User: A tyrosine in a loop marks the binding site on PurS, a phosphoribosylformylglycinamidine synthase subunit from a Candidatus Woesearchaeota archaeon.

The target is: MPAKTVEMIVSLKVPDTTAITALQTLQKIGFSKIRNVGRYDYYKFSIEGNEEKFRSQICKADILVNANKHAYTFSIPRENNIKILVKNINDDGSIILATLKNRLGFKNIEKIEKGTLWSLTIEADEKEAGKIADKAAKELLVNENYQEYKILGD

The starting 87-residue minibinder is: SKETRELFAKVAAILKEGVQKGMSRQGMIQLAESLLELLKDGDSPAAKFAKVFLRSVQKDLRKSGDSADDVEKALLRQHFKFKNYLN

Structure prediction before any mutation:
């Protein structure tokens, strides 16, 4: 059977000072068309079994979601935002995967992808917005010494 | 680690002071080189991280214009990149 995928993003319940600083810095260095910046922890799980049951269980994993501080969703926001996924080159998620499987009982996870998802609201058409987002990633959001990135679909 | 954050903060503060004093683009490149020389024998993760930061600042400055604003922006970019990565 083909593996099924579940994506989960996690954010702070309070204003994210790192995202606020990113927006202010982007605007200061010349990105005047960027109106807003969101930041999320990103997880993509390849699983065997029921997706809905997995969703109900994985949101309770304390190493991913602290219910007192975090909000989570399985629906990544789309339209009118550009999404940049940033991943640490030397962090393939193997420690989190091992913890989930061996300590928390998630035996049905085959693979994990993790990173930081940046969401940029850009006052430009789709083509120009994509160019602005790529430049913002290269100039500020991605440390090319330690990280790689991709702009997610659309 | 705590040691990496502390050394990074110290190195960043020295560079920020140079910008605040109006140090030229070439002056800032030379300041970063002096800090690299001070760390040349350091093999700790903290020293290695600080050296990568300093080299990245130099690279950005070499591609930047000569104005005080250009110099400040180069440091802002590199400081955010490395501070954010440490989080």
């Amino acid at each position: 059977m083909p593996a099924k995928t579940v994506e989960m993003i996690v954010s702070l319940k309070v204003p994210d000072t790192t995202a606020i600083t990113a927006l202010q810095t982007l605007q200061k260095i010349g990105f005047s068309k960027i109106r807003n910046v969101g930041r999320y922890d990103y997880y993509k799980f390849s699983i065997e079994g029921n997706e809905e049951k997995f969703r109900s269980q994985i949101c309770k994993a304390d190493i991913l979601v602290n219910a007192n501080k975090h909000a989570y969703t399985f629906s990544i926001p789309r339209e009118n935002n550009i999404k940049i996924l940033v991943k640490n080159i030397n962090d393939d998620g193997s420690i989190i995967l091992a913890t989930l499987k061996n300590r928390l009982g998630f035996k049905n996870i085959e693979k994990i992808e993790k990173g930081t998802l940046w969401s940029l609201t850009i006052e430009a058409d789709e083509k120009e917005a994509g160019k602005i987002a790529d430049k913002a990633a290269k100039e500020l959001l991605v440390n090319e010494n330690y990280q790689e990135y991709k702009i997610l679909g659309d | 680690s705590k040691e990496t954050r502390e050394l990074f903060a110290k190195v960043a503060a020295i560079l920020k002071e140079g910008v605040q004093k109006g140090m030229s683009r070439q002056g800032m490149i030379q300041l970063a080189e002096s800090l690299l020389e001070l760390l040349k024998d350091g093999d700790s993760p903290a020293a290695k991280f600080a050296k990568v930061f300093l080299r990245s600042v130099q690279k950005d400055l070499r591609k930047s214009g000569d104005s005080a604003d250009d110099v400040e922006k180069a440091l802002l970019r590199q400081h955010f990149k490395f501070k954010n990565y440490l989080n």

How do they meet?

Model: That tyrosine, target Y146, lies against binder F49 and V52 from helix 3 and F82 and Y85 from helix 4. Helix 4 also runs along the target's helical residues, including K28, I29 and L140. All structures and binding outcomes here are computed, not measured.

User: With that design as the reference, what does E72W+K81R do?

Model: Predicted affinity decreases sharply. In binder helix 4, W72 rests against target K28, which the glutamate only grazed. R81 keeps the lysine's salt bridge to target E144 and hydrogen bond to the K138 backbone, and adds one to the V142 backbone, but loses packing against E139 and V142. Neighboring contacts shift, and binder S56 loses its hydrogen bond to target N145. Either larger side chain could be disturbing the fit.

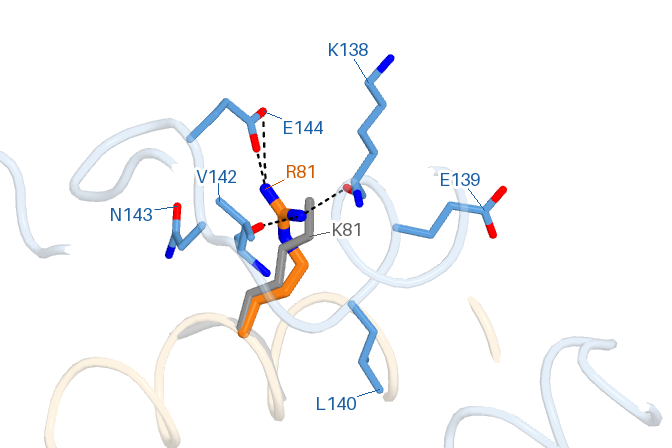
K81R is shown with target K138 through E144, the old side chain in gray, the new in orange and target residues in blue. These views use one predicted model apiece and draw its polar contacts as dashes; the text goes by what most predictions agree on, which may be fewer bonds.

User: What about F49E+F82Y?

Model: It ranks far worse. Both positions keep their packing, while E49 adds a hydrogen bond to target Y146 and Y82 adds one to target N145. Stripping water from these polar groups may cost more than the bonds return, though their effects cannot be separated.

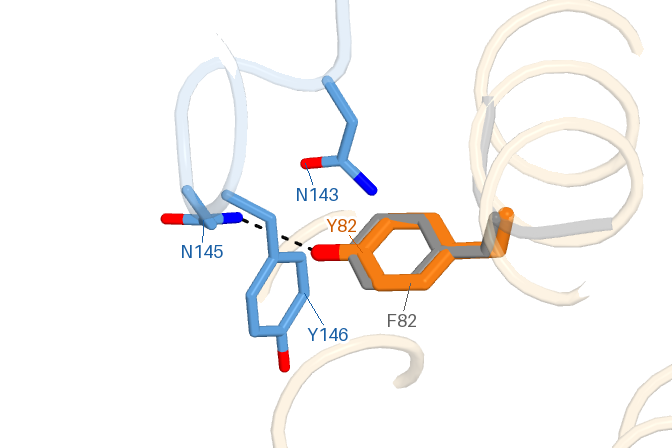
F82Y is shown with target N143, N145 and Y146.

User: And K81I+N84F+Y85F?

Model: This design underperforms badly in silico, with no reliable bound arrangement. Isoleucine cannot make the lysine's salt bridge, F84 adds bulk where asparagine only brushed target T18, W118 and L141, and F85 lacks the hydroxyl of a tyrosine that lay against target N88, Y146 and Q147. Any of these could contribute.

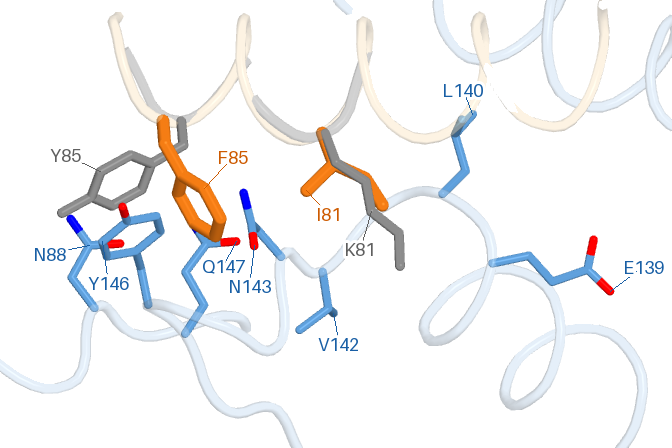
K81I+Y85F is overlaid on the reference pose, near target N88, L140, N143 and Y146.

User: What does K81L do alone?

Model: It is predicted to diminish binding greatly, and the binder cannot be placed with confidence. Leucine is hydrophobic like the lysine's stem, but has no charged tip for target E144 or the K138 backbone. That suggests those polar contacts help anchor the binder.

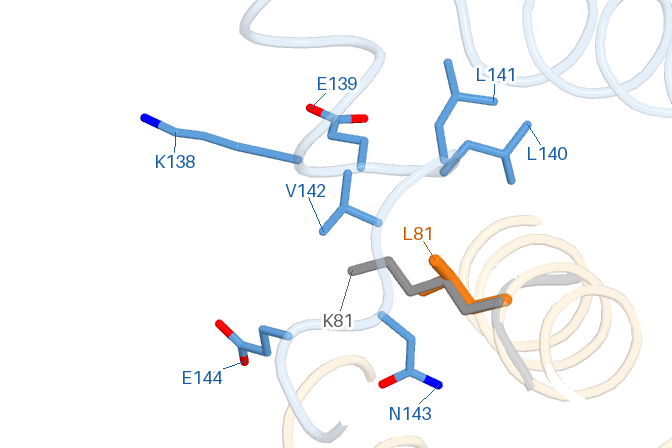
K81L is shown with target K138 through E144.

User: How does E3P+L38A fare?

Model: It ranks better and becomes the reference. These binder positions, in helices 1 and 2, have no stable contact with the target before or after, so contacts do not explain the gain.

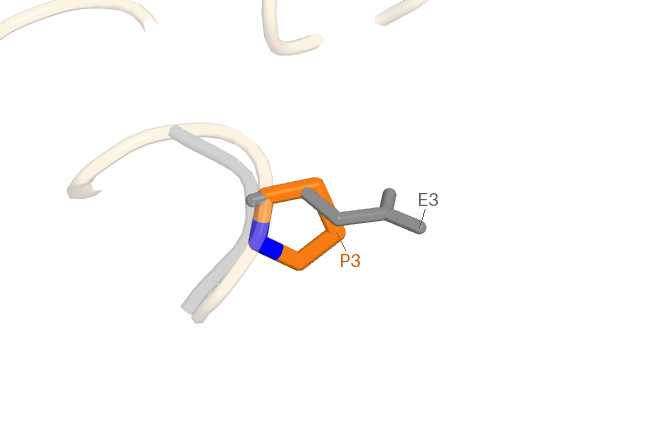
E3P is shown, with no target residue close enough to draw.

User: What happens with F49W+F80A+Y85E?

Model: Predicted affinity decreases steeply, and no dependable pose emerges. Alanine removes the helix 4 ring that covered target T21, A22 and L140. Beside target Y146, glutamate replaces one ring with a charge and tryptophan enlarges another. Disrupted aromatic packing is a plausible cause, but no single substitution can be blamed.

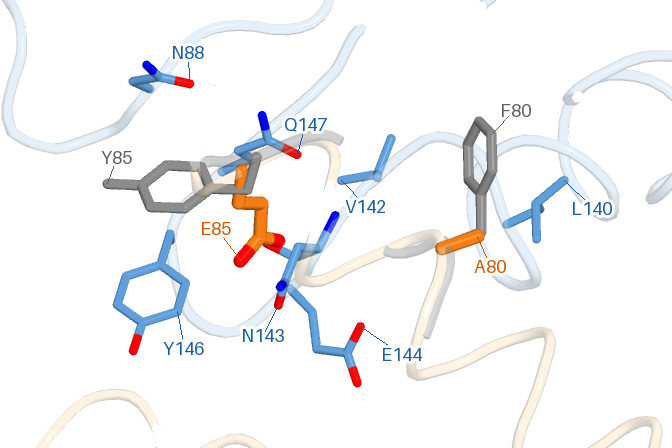
F80A+Y85E is overlaid on the reference pose, near target N88, L140, Y146 and Q147.

User: And G42D?

Model: Predicted binding is essentially unchanged, so the reference keeps glycine. This binder loop position makes no lasting target contact with either residue, which may be why it tolerates a charge.

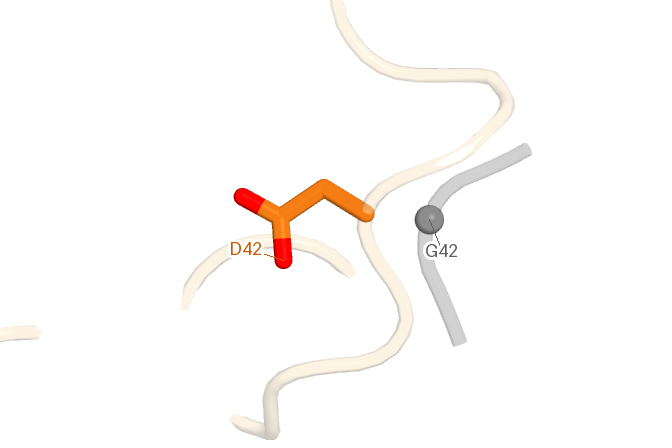
G42D is shown, with no target residue in drawing range.

User: What does L76F do?

Model: It ranks much worse. Like the leucine, this helix 4 phenylalanine leans on target K28, so the contacts offer no clear explanation. A broad, rigid ring may simply fit the space less well.

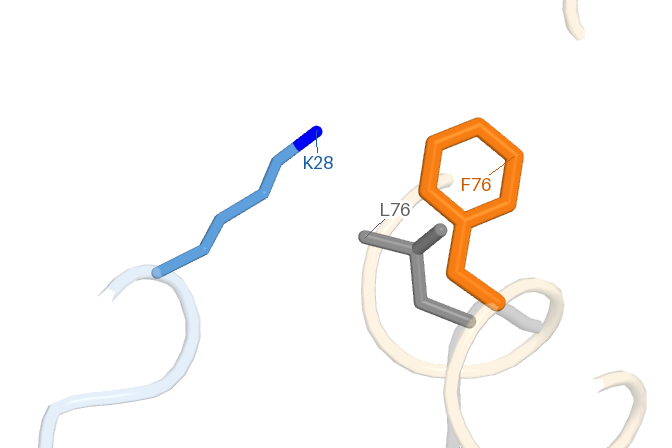
L76F is shown with target K28.

User: How about S56Y?

Model: It is predicted to diminish binding substantially. In helix 3, the tyrosine preserves the serine's hydrogen bond to target N145, packs against that residue and adds a hydrogen bond to E144. Elsewhere, binder K73 gains contact with target K28, but binder V52 parts from target Y146, and binder R77 from target I29 and E139. The larger side chain seems to gain local contacts at the expense of the wider fit.

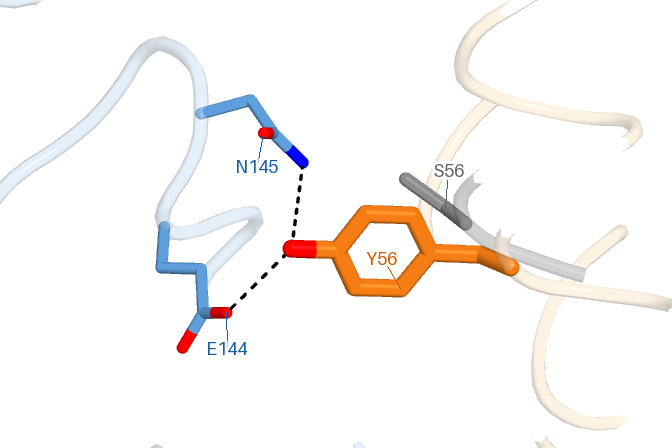
S56Y is shown with target E144 and N145.

User: What comes of A9E+Q30E+D69S?

Model: Predicted affinity increases, and these substitutions join the reference. They sit in binder helices 1, 2 and 4, and neither the old nor the new residues steadily touch the target. An effect on overall charge or the binder's fold is possible, but the contacts give no reason.

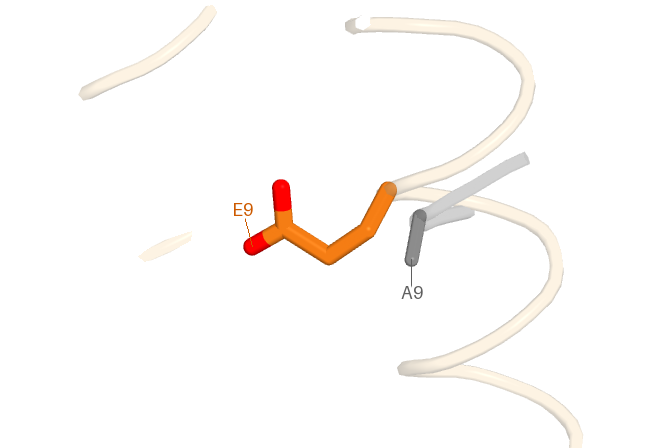
A9E is shown, with no target residue near enough to include.

User: And F49Q+R77E+K81E?

Model: It underperforms severely in silico, leaving the pose uncertain. In the reference, binder R77 lies against target I29 and E139, and binder K81 pairs with target E144. Reversing both charges probably creates repulsion from those glutamates, while glutamine removes a ring from beside target Y146.

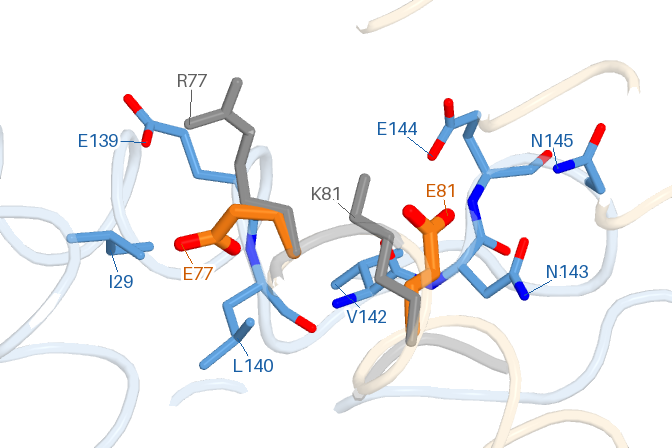
R77E+K81E is overlaid on the reference pose, near target I29, E139, L140 and E144.

User: What about R77F+Y85D?

Model: This design ranks far worse and has no trustworthy pose. Phenylalanine removes the positive charge next to target E139, and a short aspartate replaces the ring that met target N88, Y146 and Q147. Either loss could be responsible.

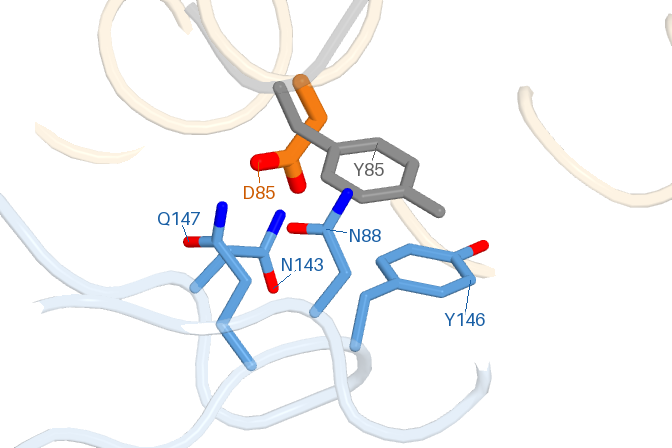
Y85D is overlaid on the reference pose, near target N88, N143, Y146 and Q147.

User: How does E30Q+A38L+G42A do?

Model: It ranks worse, so the reference stands. It undoes two adopted helix 2 substitutions and replaces the loop glycine, all without steady target contact before or after. E30 or A38 may therefore be useful, although G42A could also account for the decline.

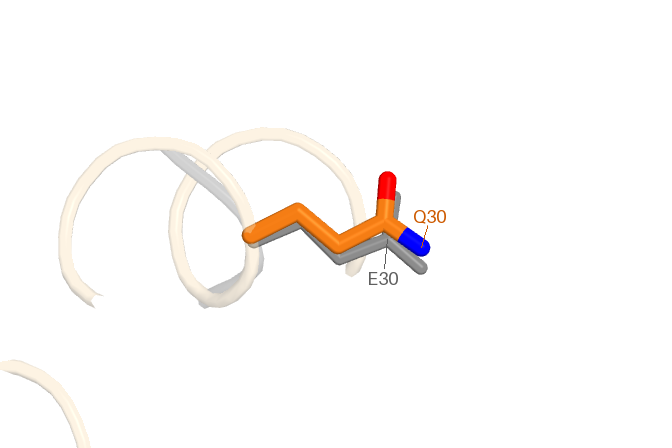
E30Q is shown, with no target residue close enough to draw.

User: What does M23E do?

Model: It is predicted to boost binding and is carried into the reference. Neither residue at this binder loop position holds a target contact, but binder R77 now also rests against target L140. A subtle shift in how helix 4 sits might underlie the gain.

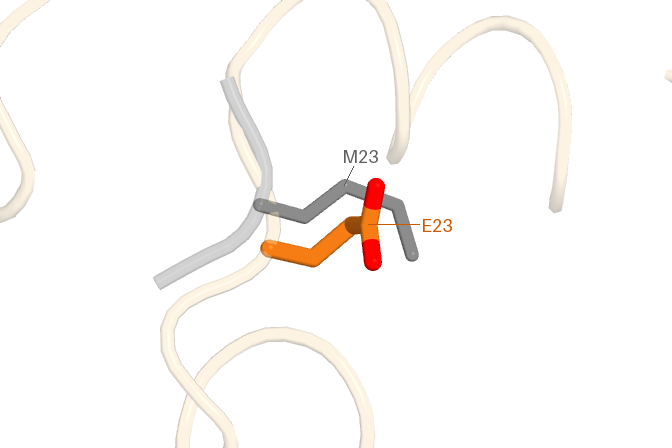
M23E is shown, with no target residue in drawing range.

User: And F80Y+F82L?

Model: Predicted affinity decreases greatly, with no convincing placement on the target. Reference F80 nestles against target T18, T21, A22 and L140, where an added hydroxyl may lack room or a partner. Leucine also removes the ring that met target N143 and Y146, so the cause remains ambiguous.

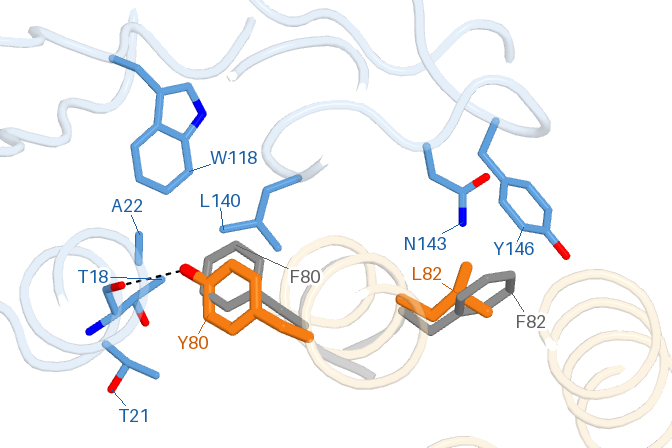
F80Y+F82L is shown with target T18, T21, A22, W118, L140, N143 and Y146.

User: What about K73R+F80N?

Model: It underperforms by a wide margin in silico, and its pose is unresolved. Arginine retains the charge of the helix 4 lysine that lay against target I29, whereas asparagine puts a small polar group where F80 covered target A22 and L140. F80N looks the likelier cause, but is not tested alone.

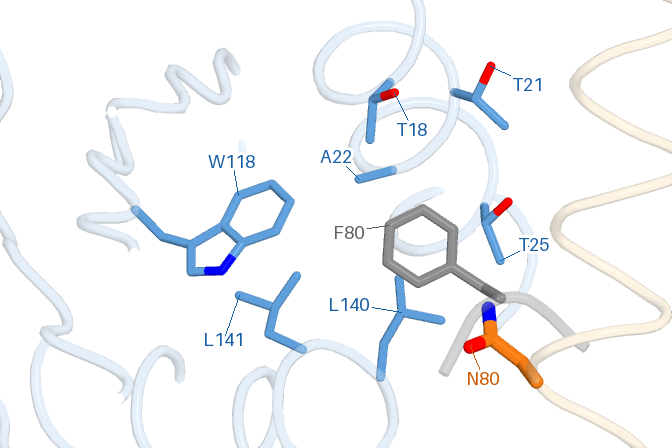
F80N is shown with target T18, T21, A22, T25, W118, L140 and L141.

User: Which design ranks best overall?

Model: The one carrying E3P+A9E+M23E+Q30E+L38A+D69S, which ranks far better than the start and has a confidently predicted interface.

Its sequence is: SKPTRELFEKVAAILKEGVQKGESRQGMIELAESLLEALKDGDSPAAKFAKVFLRSVQKDLRKSGDSASDVEKALLRQHFKFKNYLN

None of these substitutions steadily touches the target. The original interface side chains remain, and the modelled contacts now include a salt bridge from binder E72 to target K28.

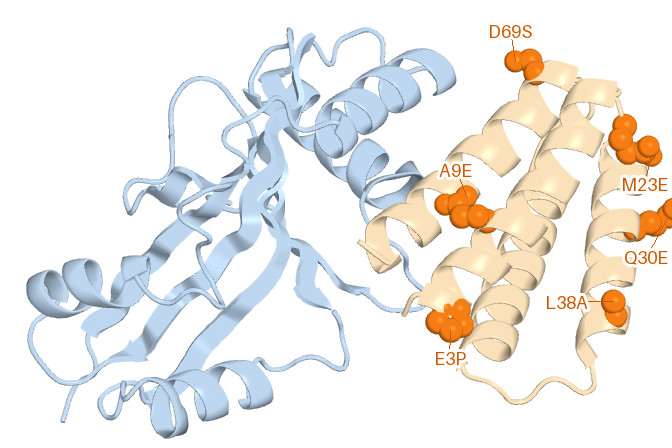
The final complex is shown with the target in pale blue, the binder in pale orange and side chains that differ from the start as orange spheres.

User: What does this target want from a binder?

Model: The predictions favor lysine at binder position 81, reaching target E144 and the backbone of K138 and V142. They also prefer a small serine at 56 beside target N145 and leucine at 76 against target K28. Single substitutions support each of these choices.

Evidence from combined substitutions is less direct, but favors binder F80 against target A22 and L140, the rings of binder F49, F82 and Y85 around target Y146, and a positive R77 near target E139.

The predictions argue against acidic residues facing the target's glutamates, extra bulk at 56 or 76, and trading established packing for added hydrogen bonds. They favor keeping this binding face intact and varying positions away from it.